# Substitutions in a nanobody against a FAS1-like dehydratase domain protein

The target was a FAS1-like dehydratase domain-containing protein from Sphingomonadales.

Target sequence: MTMQAMPDDLADWIGVLLITSDAAAVVEHGAIQGFAAAIEDGNPLYWDEQAAKPITGGIIAPPALLSAWTRPDRWSPAAVSVARPLELHFRLKERLGYPNAIVASASTEYLEPARPGDRICAEQQLAQLGPVVETRLGKGRYWTLLVHYRRDDGELLGTESLTFFGYGKKAR

Starting nanobody: QVQLVETGGGLVQPGGSLRLSCTASGFKLRNYATTWYRQAPGKQRELVAVIGPLGGNTNYTDSVRGRFTISRDNTKNMVYLQMNSLKPEDTAVYYCNVVATDSWGQGTQVTVSS

This is the structural model for those sequences.
Amino acid sequence: MTMQAMPDDLADWIGVLLITSDAAAVVEHGAIQGFAAAIEDGNPLYWDEQAAKPITGGIIAPPALLSAWTRPDRWSPAAVSVARPLELHFRLKERLGYPNAIVASASTEYLEPARPGDRICAEQQLAQLGPVVETRLGKGRYWTLLVHYRRDDGELLGTESLTFFGYGKKAR
Amino acid sequence: QVQLVETGGGLVQPGGSLRLSCTASGFKLRNYATTWYRQAPGKQRELVAVIGPLGGNTNYTDSVRGRFTISRDNTKNMVYLQMNSLKPEDTAVYYCNVVATDSWGQGTQVTVSS
């Protein structure tokens, strides 16, 4: 069975930085402490400047918050169309015509902590686009995105790798 | 409303040059990689060049490498394709597009003939 050829541009997207976000907010103490309190994490690196100074040079954000700093507000009075978290995933899903997708795997490599005062952007790239395969969920394709979280001074703070499986017939 | 408009096409002799322009309304090009495509009569649309959102990370299809240069001016919300040493094989309608949109403009016709 012959499938319609994918546009050549999908092959040429592999390994290219495709979408970047603007920093949504400055990393701040209140957000760090609010998160740490919500999960009952008493790590002094999040709470106590004096304890943190000799170890990390000051307060740091928990690594688990890394992606949160780039998430735009759901609404703002001056909202303009901006790139959303995982926008590349949703564009690929739409362009490939799959109504369903699941996360097949996810991992994050942390390199440098975010700190109060940092501005962070997310840089999205397509790392891999697999062929059509048959699975118990049906025919579909895998694709892997990399999200690089970078401070506005150029420092790479971490990289998230997300592999999706898109499947199903396009809804009417 | 998101729109992309291509300009700068025309008729040129082999060996000549043209500069194509792509402008966007309704969104900022700086957040997206932007691509030039071309479509010759009876053929599929093919990628010509890509430029990353930060102005680097350029790439070209082999048949234009060294002759075409993609560039951007984010302050003007524009992307360009400088085409030098044009050949009859470059005759096509040229389109710009961004990875995050499925919309296509009318394109701009480039015709290279002796």

All structures and binding effects described here were computed, not measured.

## Round 1: R30Q and Y32H

In the binder's CDR1, R30 formed a salt bridge with target D22, and Y32 rested against target I19 and E87. Replacing both brought a large predicted loss. The variant could not be placed reliably; removing the charge pair, shrinking the aromatic side chain, or both may have been responsible.

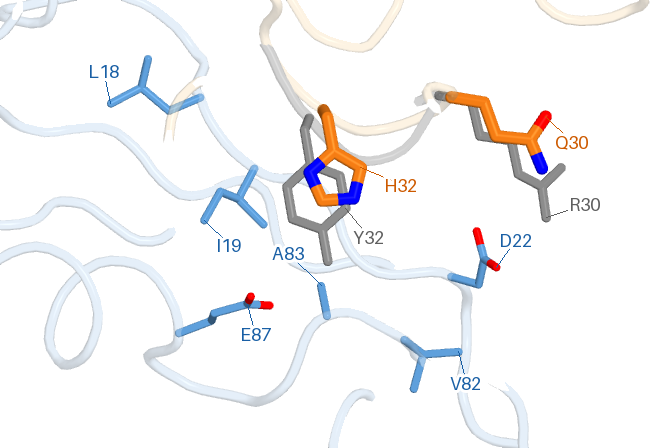
R30Q and Y32H overlaid on the earlier pose, with old side chains gray, new ones orange, and target residues, including I19, D22 and E87, blue. Throughout, dashed lines are the polar contacts of just the one model drawn; the discussion ignores those that don't recur across predictions.

## Round 2: A33G and V50L

Binder A33 packed against target L18 and shared a backbone hydrogen bond with it, while V50 in CDR2 only grazed target V16. Computed binding went up, and the variant became the current lead. G33 kept the backbone bond but lost the packing, and L50 settled against V16. The longer leucine plausibly buried more nonpolar surface, although neither substitution was tested alone.

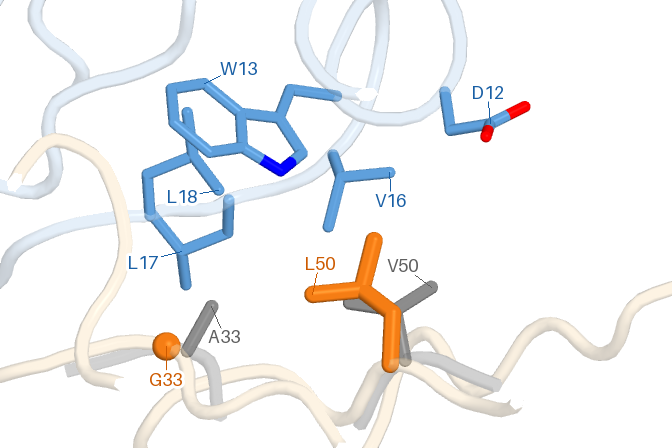
A33G and V50L near target W13, V16 and L18.

## Round 3: Y32T and G33P

In the current lead, Y32 touched target I19, E87 and R91 and hydrogen-bonded to E87, while G33 paired with the target L18 backbone. Predicted binding was far weaker, and no dependable pose emerged. Proline lacks an amide hydrogen and restricts the backbone, so it may have disrupted pairing with the target strand. Threonine also lacks tyrosine's reach.

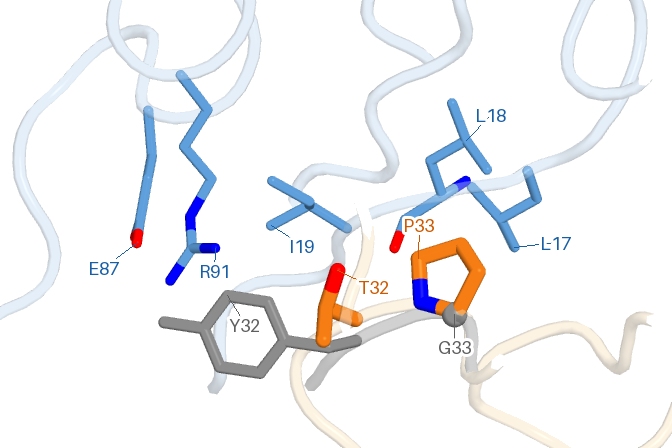
Y32T and G33P overlaid on the earlier pose, near target L18, I19, E87 and R91.

## Round 4: Y32L

Binder Y32, with those same contacts, was next replaced alone. The variant was inferior by the score. Leucine still touched target I19 and R91 but no longer E87. Binder N31 and L54 gained contact with target T20, while framework Y37 lost its hydrogen bond to target D9. Nonpolar bulk seemed insufficient at a position where tyrosine could also bond to a carboxylate.

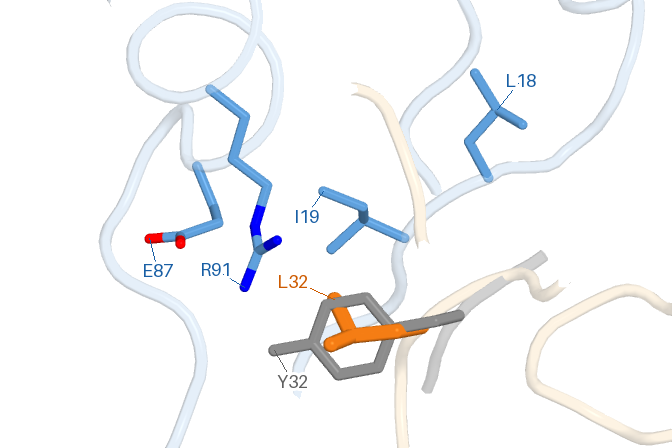
Y32L beside target I19, E87 and R91.

## Round 5: A100R

A100 in the binder's CDR3 lay against target W13 and R91. Arginine gave a predicted gain and was carried forward. R100 packed against R91 despite their like charges, and the pose shifted. Binder Y37 switched its hydrogen bond from target D9 to D12, binder V98 gained a backbone hydrogen bond to target R95, and binder Y32 and V99 lost some packing. The benefit may have come from this wider rearrangement.

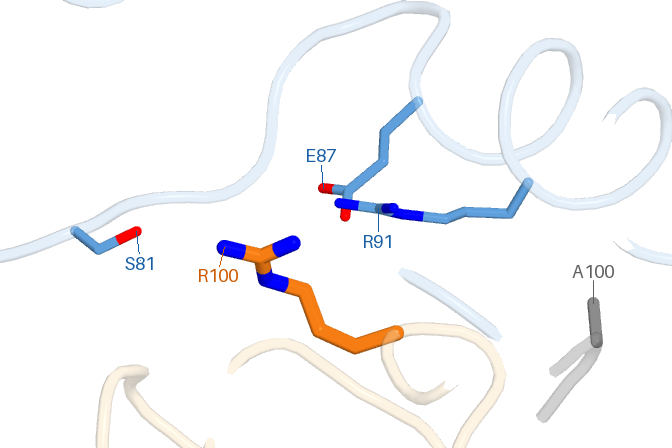
A100R near target S81, E87 and R91, with the old binder overlaid on the new pose.

## Round 6: L50V and R100L

Binder L50 contacted target V16, and R100 lay alongside target R91. With both replaced, computed binding went down sharply. V50 still reached V16, and L100 packed against target R91, L92 and R95. However, binder Y32 lost its hold on target E87, and Y37 its bond to target D12. The added packing apparently could not compensate for these polar interactions.

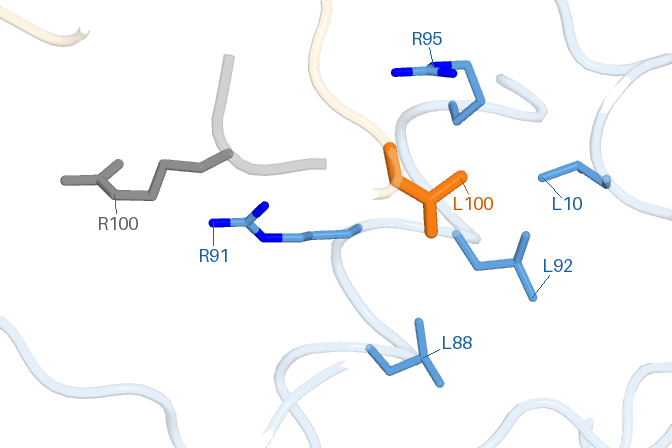
R100L near target R91, L92 and R95, with the old binder overlaid on the new pose.

## Round 7: F27I and L50F

F27 in the binder's CDR1 only brushed target S81, while L50 sat against target V16. The pair produced a large predicted loss. The nanobody adopted a different pose, with F50 against target I14, G15, Q125, A127 and L146, and I27 without a consistent partner. The rigid phenyl ring may have fitted poorly beside V16, or I27 may have reshaped CDR1.

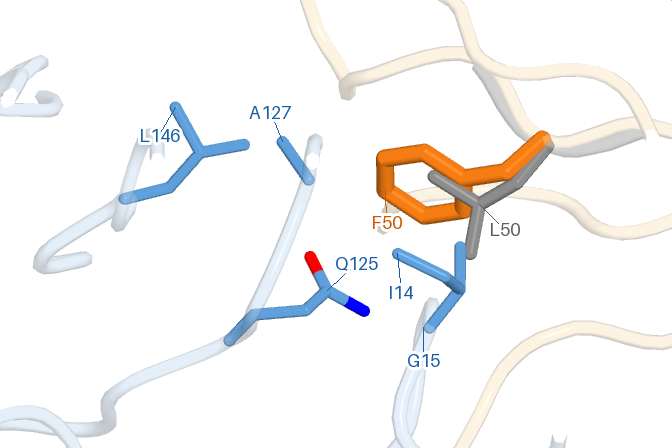
L50F near target I14, Q125 and L146, with the old binder overlaid on the new pose.

## Round 8: N97F and D102K

In the binder's CDR3, N97 touched target M6 and hydrogen-bonded to target R95, while D102 lay near the like-charged target E94. The variant was far inferior by the score and had no trustworthy pose. Lysine might have relieved the repulsion, but any such benefit was outweighed, perhaps by putting a bulky ring in place of a hydrogen-bonding amide.

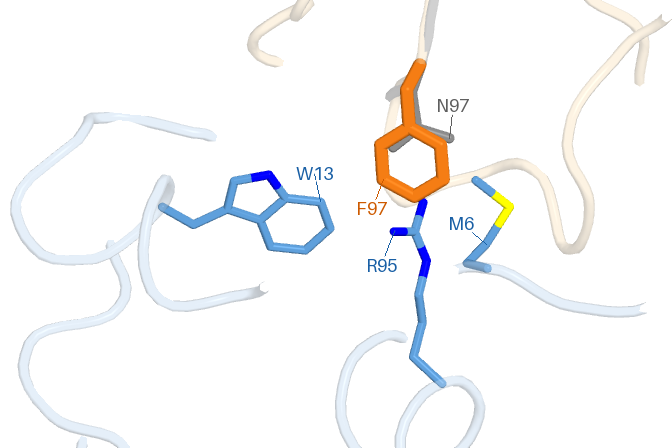
N97F overlaid on the earlier pose, near target M6, W13 and R95.

## Round 9: G33A and N57Q

Binder G33 held target L18 through the backbone alone, and N57 in CDR2 had no lasting target contact. Predicted binding was stronger, and both substitutions entered the current lead. The restored alanine kept the backbone bond and packed against L18 again. Q57 found no steady partner, and binder W104 lost contact with target M6 and P7. Alanine's methyl group and lower flexibility offered the simplest explanation, though a contribution from Q57 could not be excluded.

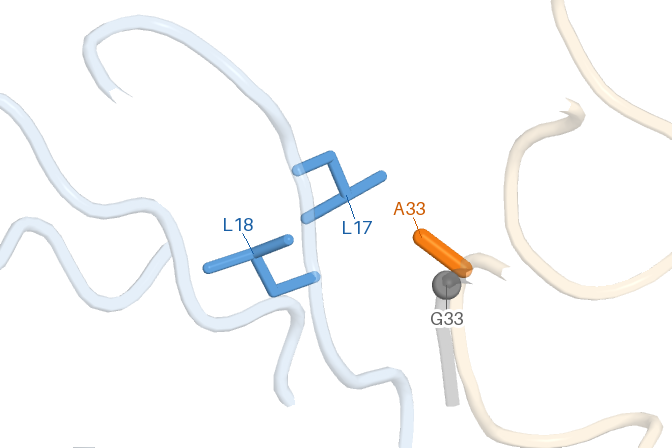
G33A beside target L17 and L18.

## Round 10: V99L and T101S

In the binder's CDR3, V99 nestled against target W13, I19 and R91, and T101 made a backbone hydrogen bond to target R95. Computed binding was essentially unchanged, so the current lead stayed. L99 exchanged I19 for target L88, L92 and R95, while S101 only skimmed R95 and binder Y37 lost its bond to target D12. Gains and losses may have cancelled.

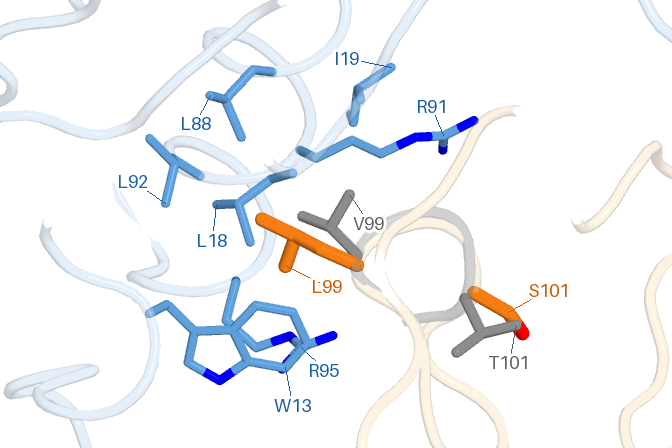
V99L and T101S near target W13, L88, R91 and R95.

## Round 11: T101S

Binder T101, with its backbone bond to target R95, was changed alone. The result was level by the score and was not kept. Serine preserved the bond, suggesting that threonine's methyl group mattered little.

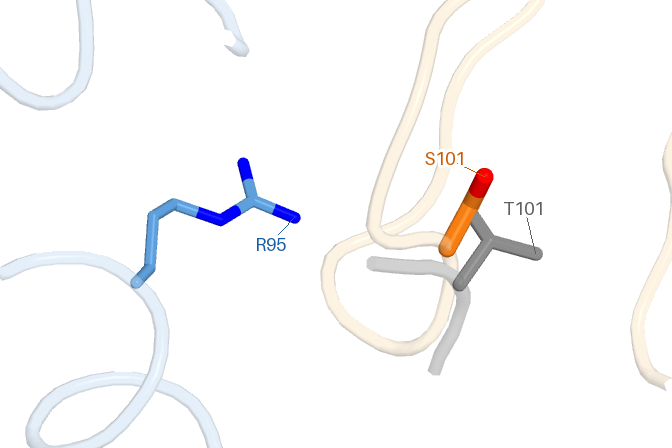
T101S beside target R95.

## Round 12: T35S and L50G

T35 in the binder's CDR1 made marginal contact with target W13, and L50 covered target V16. Shrinking both left predicted binding much weaker, with no reliable placement. Glycine would remove the side chain facing V16, a likely cost, although the effect of S35 could not be separated.

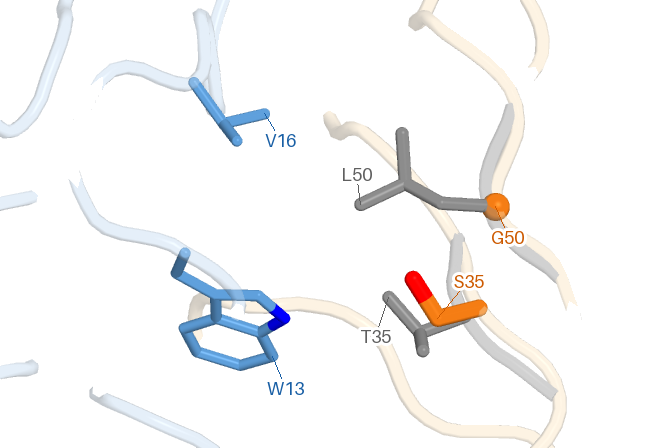
T35S and L50G overlaid on the earlier pose, near target W13 and V16.

## Round 13: V99L

Binder V99, against target W13, I19 and R91, was replaced on its own. There was no clear predicted gain or loss, and valine stayed. Leucine left I19, reached target L92 and R95, and made a backbone hydrogen bond to R95. However, binder R100 lost a salt bridge that it formed with target E87 in the current lead, possibly offsetting the new contacts.

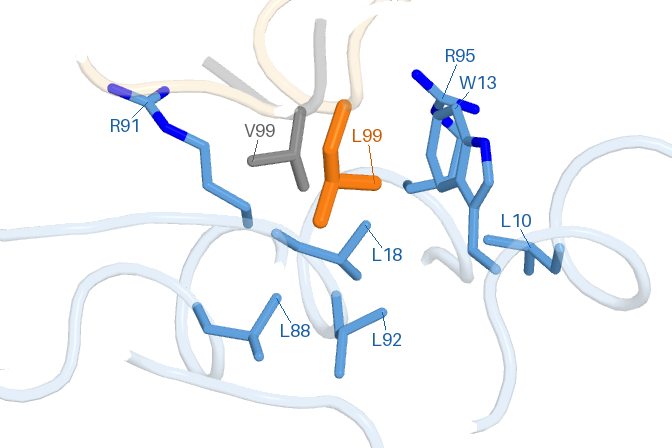
V99L among target W13, R91, L92 and R95.

## Round 14: L54S and V99L

L54 in the binder's CDR2 leaned on target T20, and V99 on target W13, I19 and R91. Predicted binding held about steady, and neither substitution was adopted. S54 had no persistent contact, L99 touched target W13 and L18, and the salt bridge from binder R100 was again absent. The contact between L54 and T20 therefore appeared dispensable.

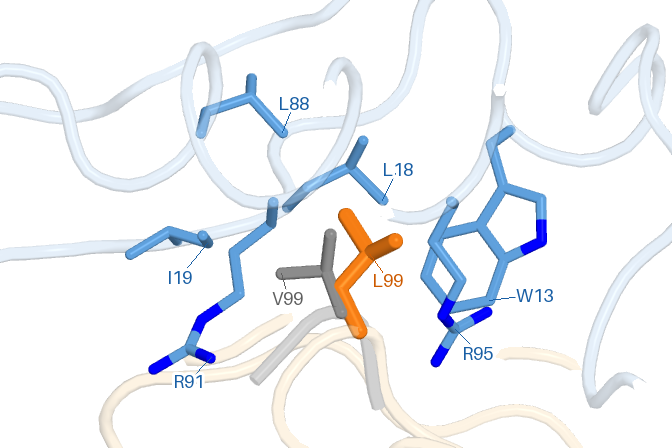
V99L near target W13, L18 and I19.

## Round 15: G55P and V99L

G55 in the binder's CDR2 had no regular target partner, while V99 contacted target W13, I19 and R91. The variant roughly tied with the current lead by the score and did not replace it. P55 made no stable contact, L99 met target W13, R91 and R95, and binder P53 moved from target I19 to L18. The loop seemed to accommodate proline through small adjustments.

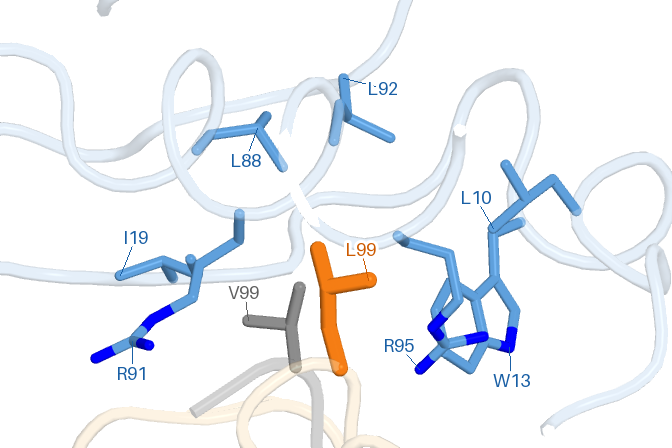
V99L beside target W13, R91 and R95.

## Round 16: G26V and L50E

G26 in the binder's CDR1 made a backbone hydrogen bond to target S81, and L50 packed against target V16. Computed binding went down steeply, leaving no credible pose. Glutamate would put a charge against nonpolar V16 and near acidic target D12, while valine may have strained a backbone shape suited to glycine.

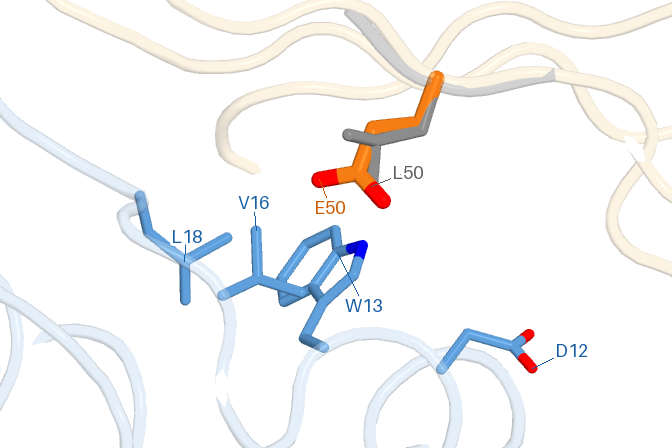
L50E overlaid on the earlier pose, near target D12, W13, V16 and L18.

## The final design and what the predictions favored

The best design came from round 9. It differed from the start by V50L, N57Q and A100R, and its predicted binding was far stronger.

Final sequence: QVQLVETGGGLVQPGGSLRLSCTASGFKLRNYATTWYRQAPGKQRELVALIGPLGGQTNYTDSVRGRFTISRDNTKNMVYLQMNSLKPEDTAVYYCNVVRTDSWGQGTQVTVSS

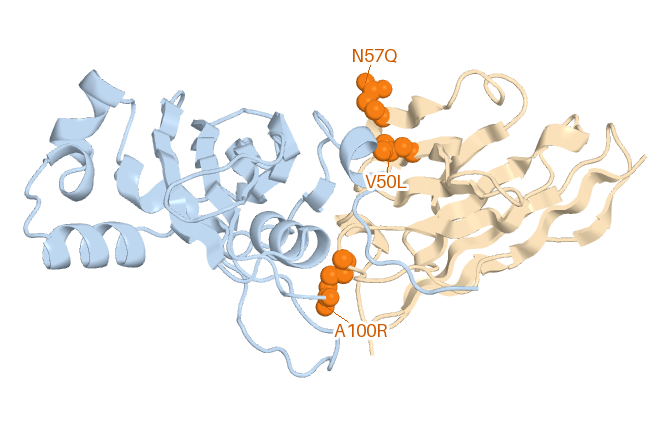
The final complex, with the target pale blue, the binder pale orange and side chains that differ from the start as orange spheres.

The predictions favored a binder whose CDR1 paired with the target strand, through backbone hydrogen bonds from N31 to target T20 and from A33 to target L18. Around that pairing, the best model had arginine at 30 opposite target D22, a small side chain at 33, and tyrosine at 32, which both packed against target I19 and bonded to target E87. A medium aliphatic residue at binder position 50, apparently best leucine, suited target V16, while framework Y37 bonded to target D12.

In CDR3, the predictions preferred arginine at 100, which reached target S81 and E87 in the final model despite the nearby positive charge of target R91. Valine or leucine at 99 served about equally against target W13, and binder positions 54, 55 and 101 tolerated the changes tried.

The predictions disfavored replacing binder Y32. They also went against variants with proline at 33; glycine, glutamate or phenylalanine at 50; leucine at 100; or N97F with D102K, although these all came from paired substitutions. Overall, extra nonpolar contact brought no predicted gain when the polar links to target E87 were lost with it.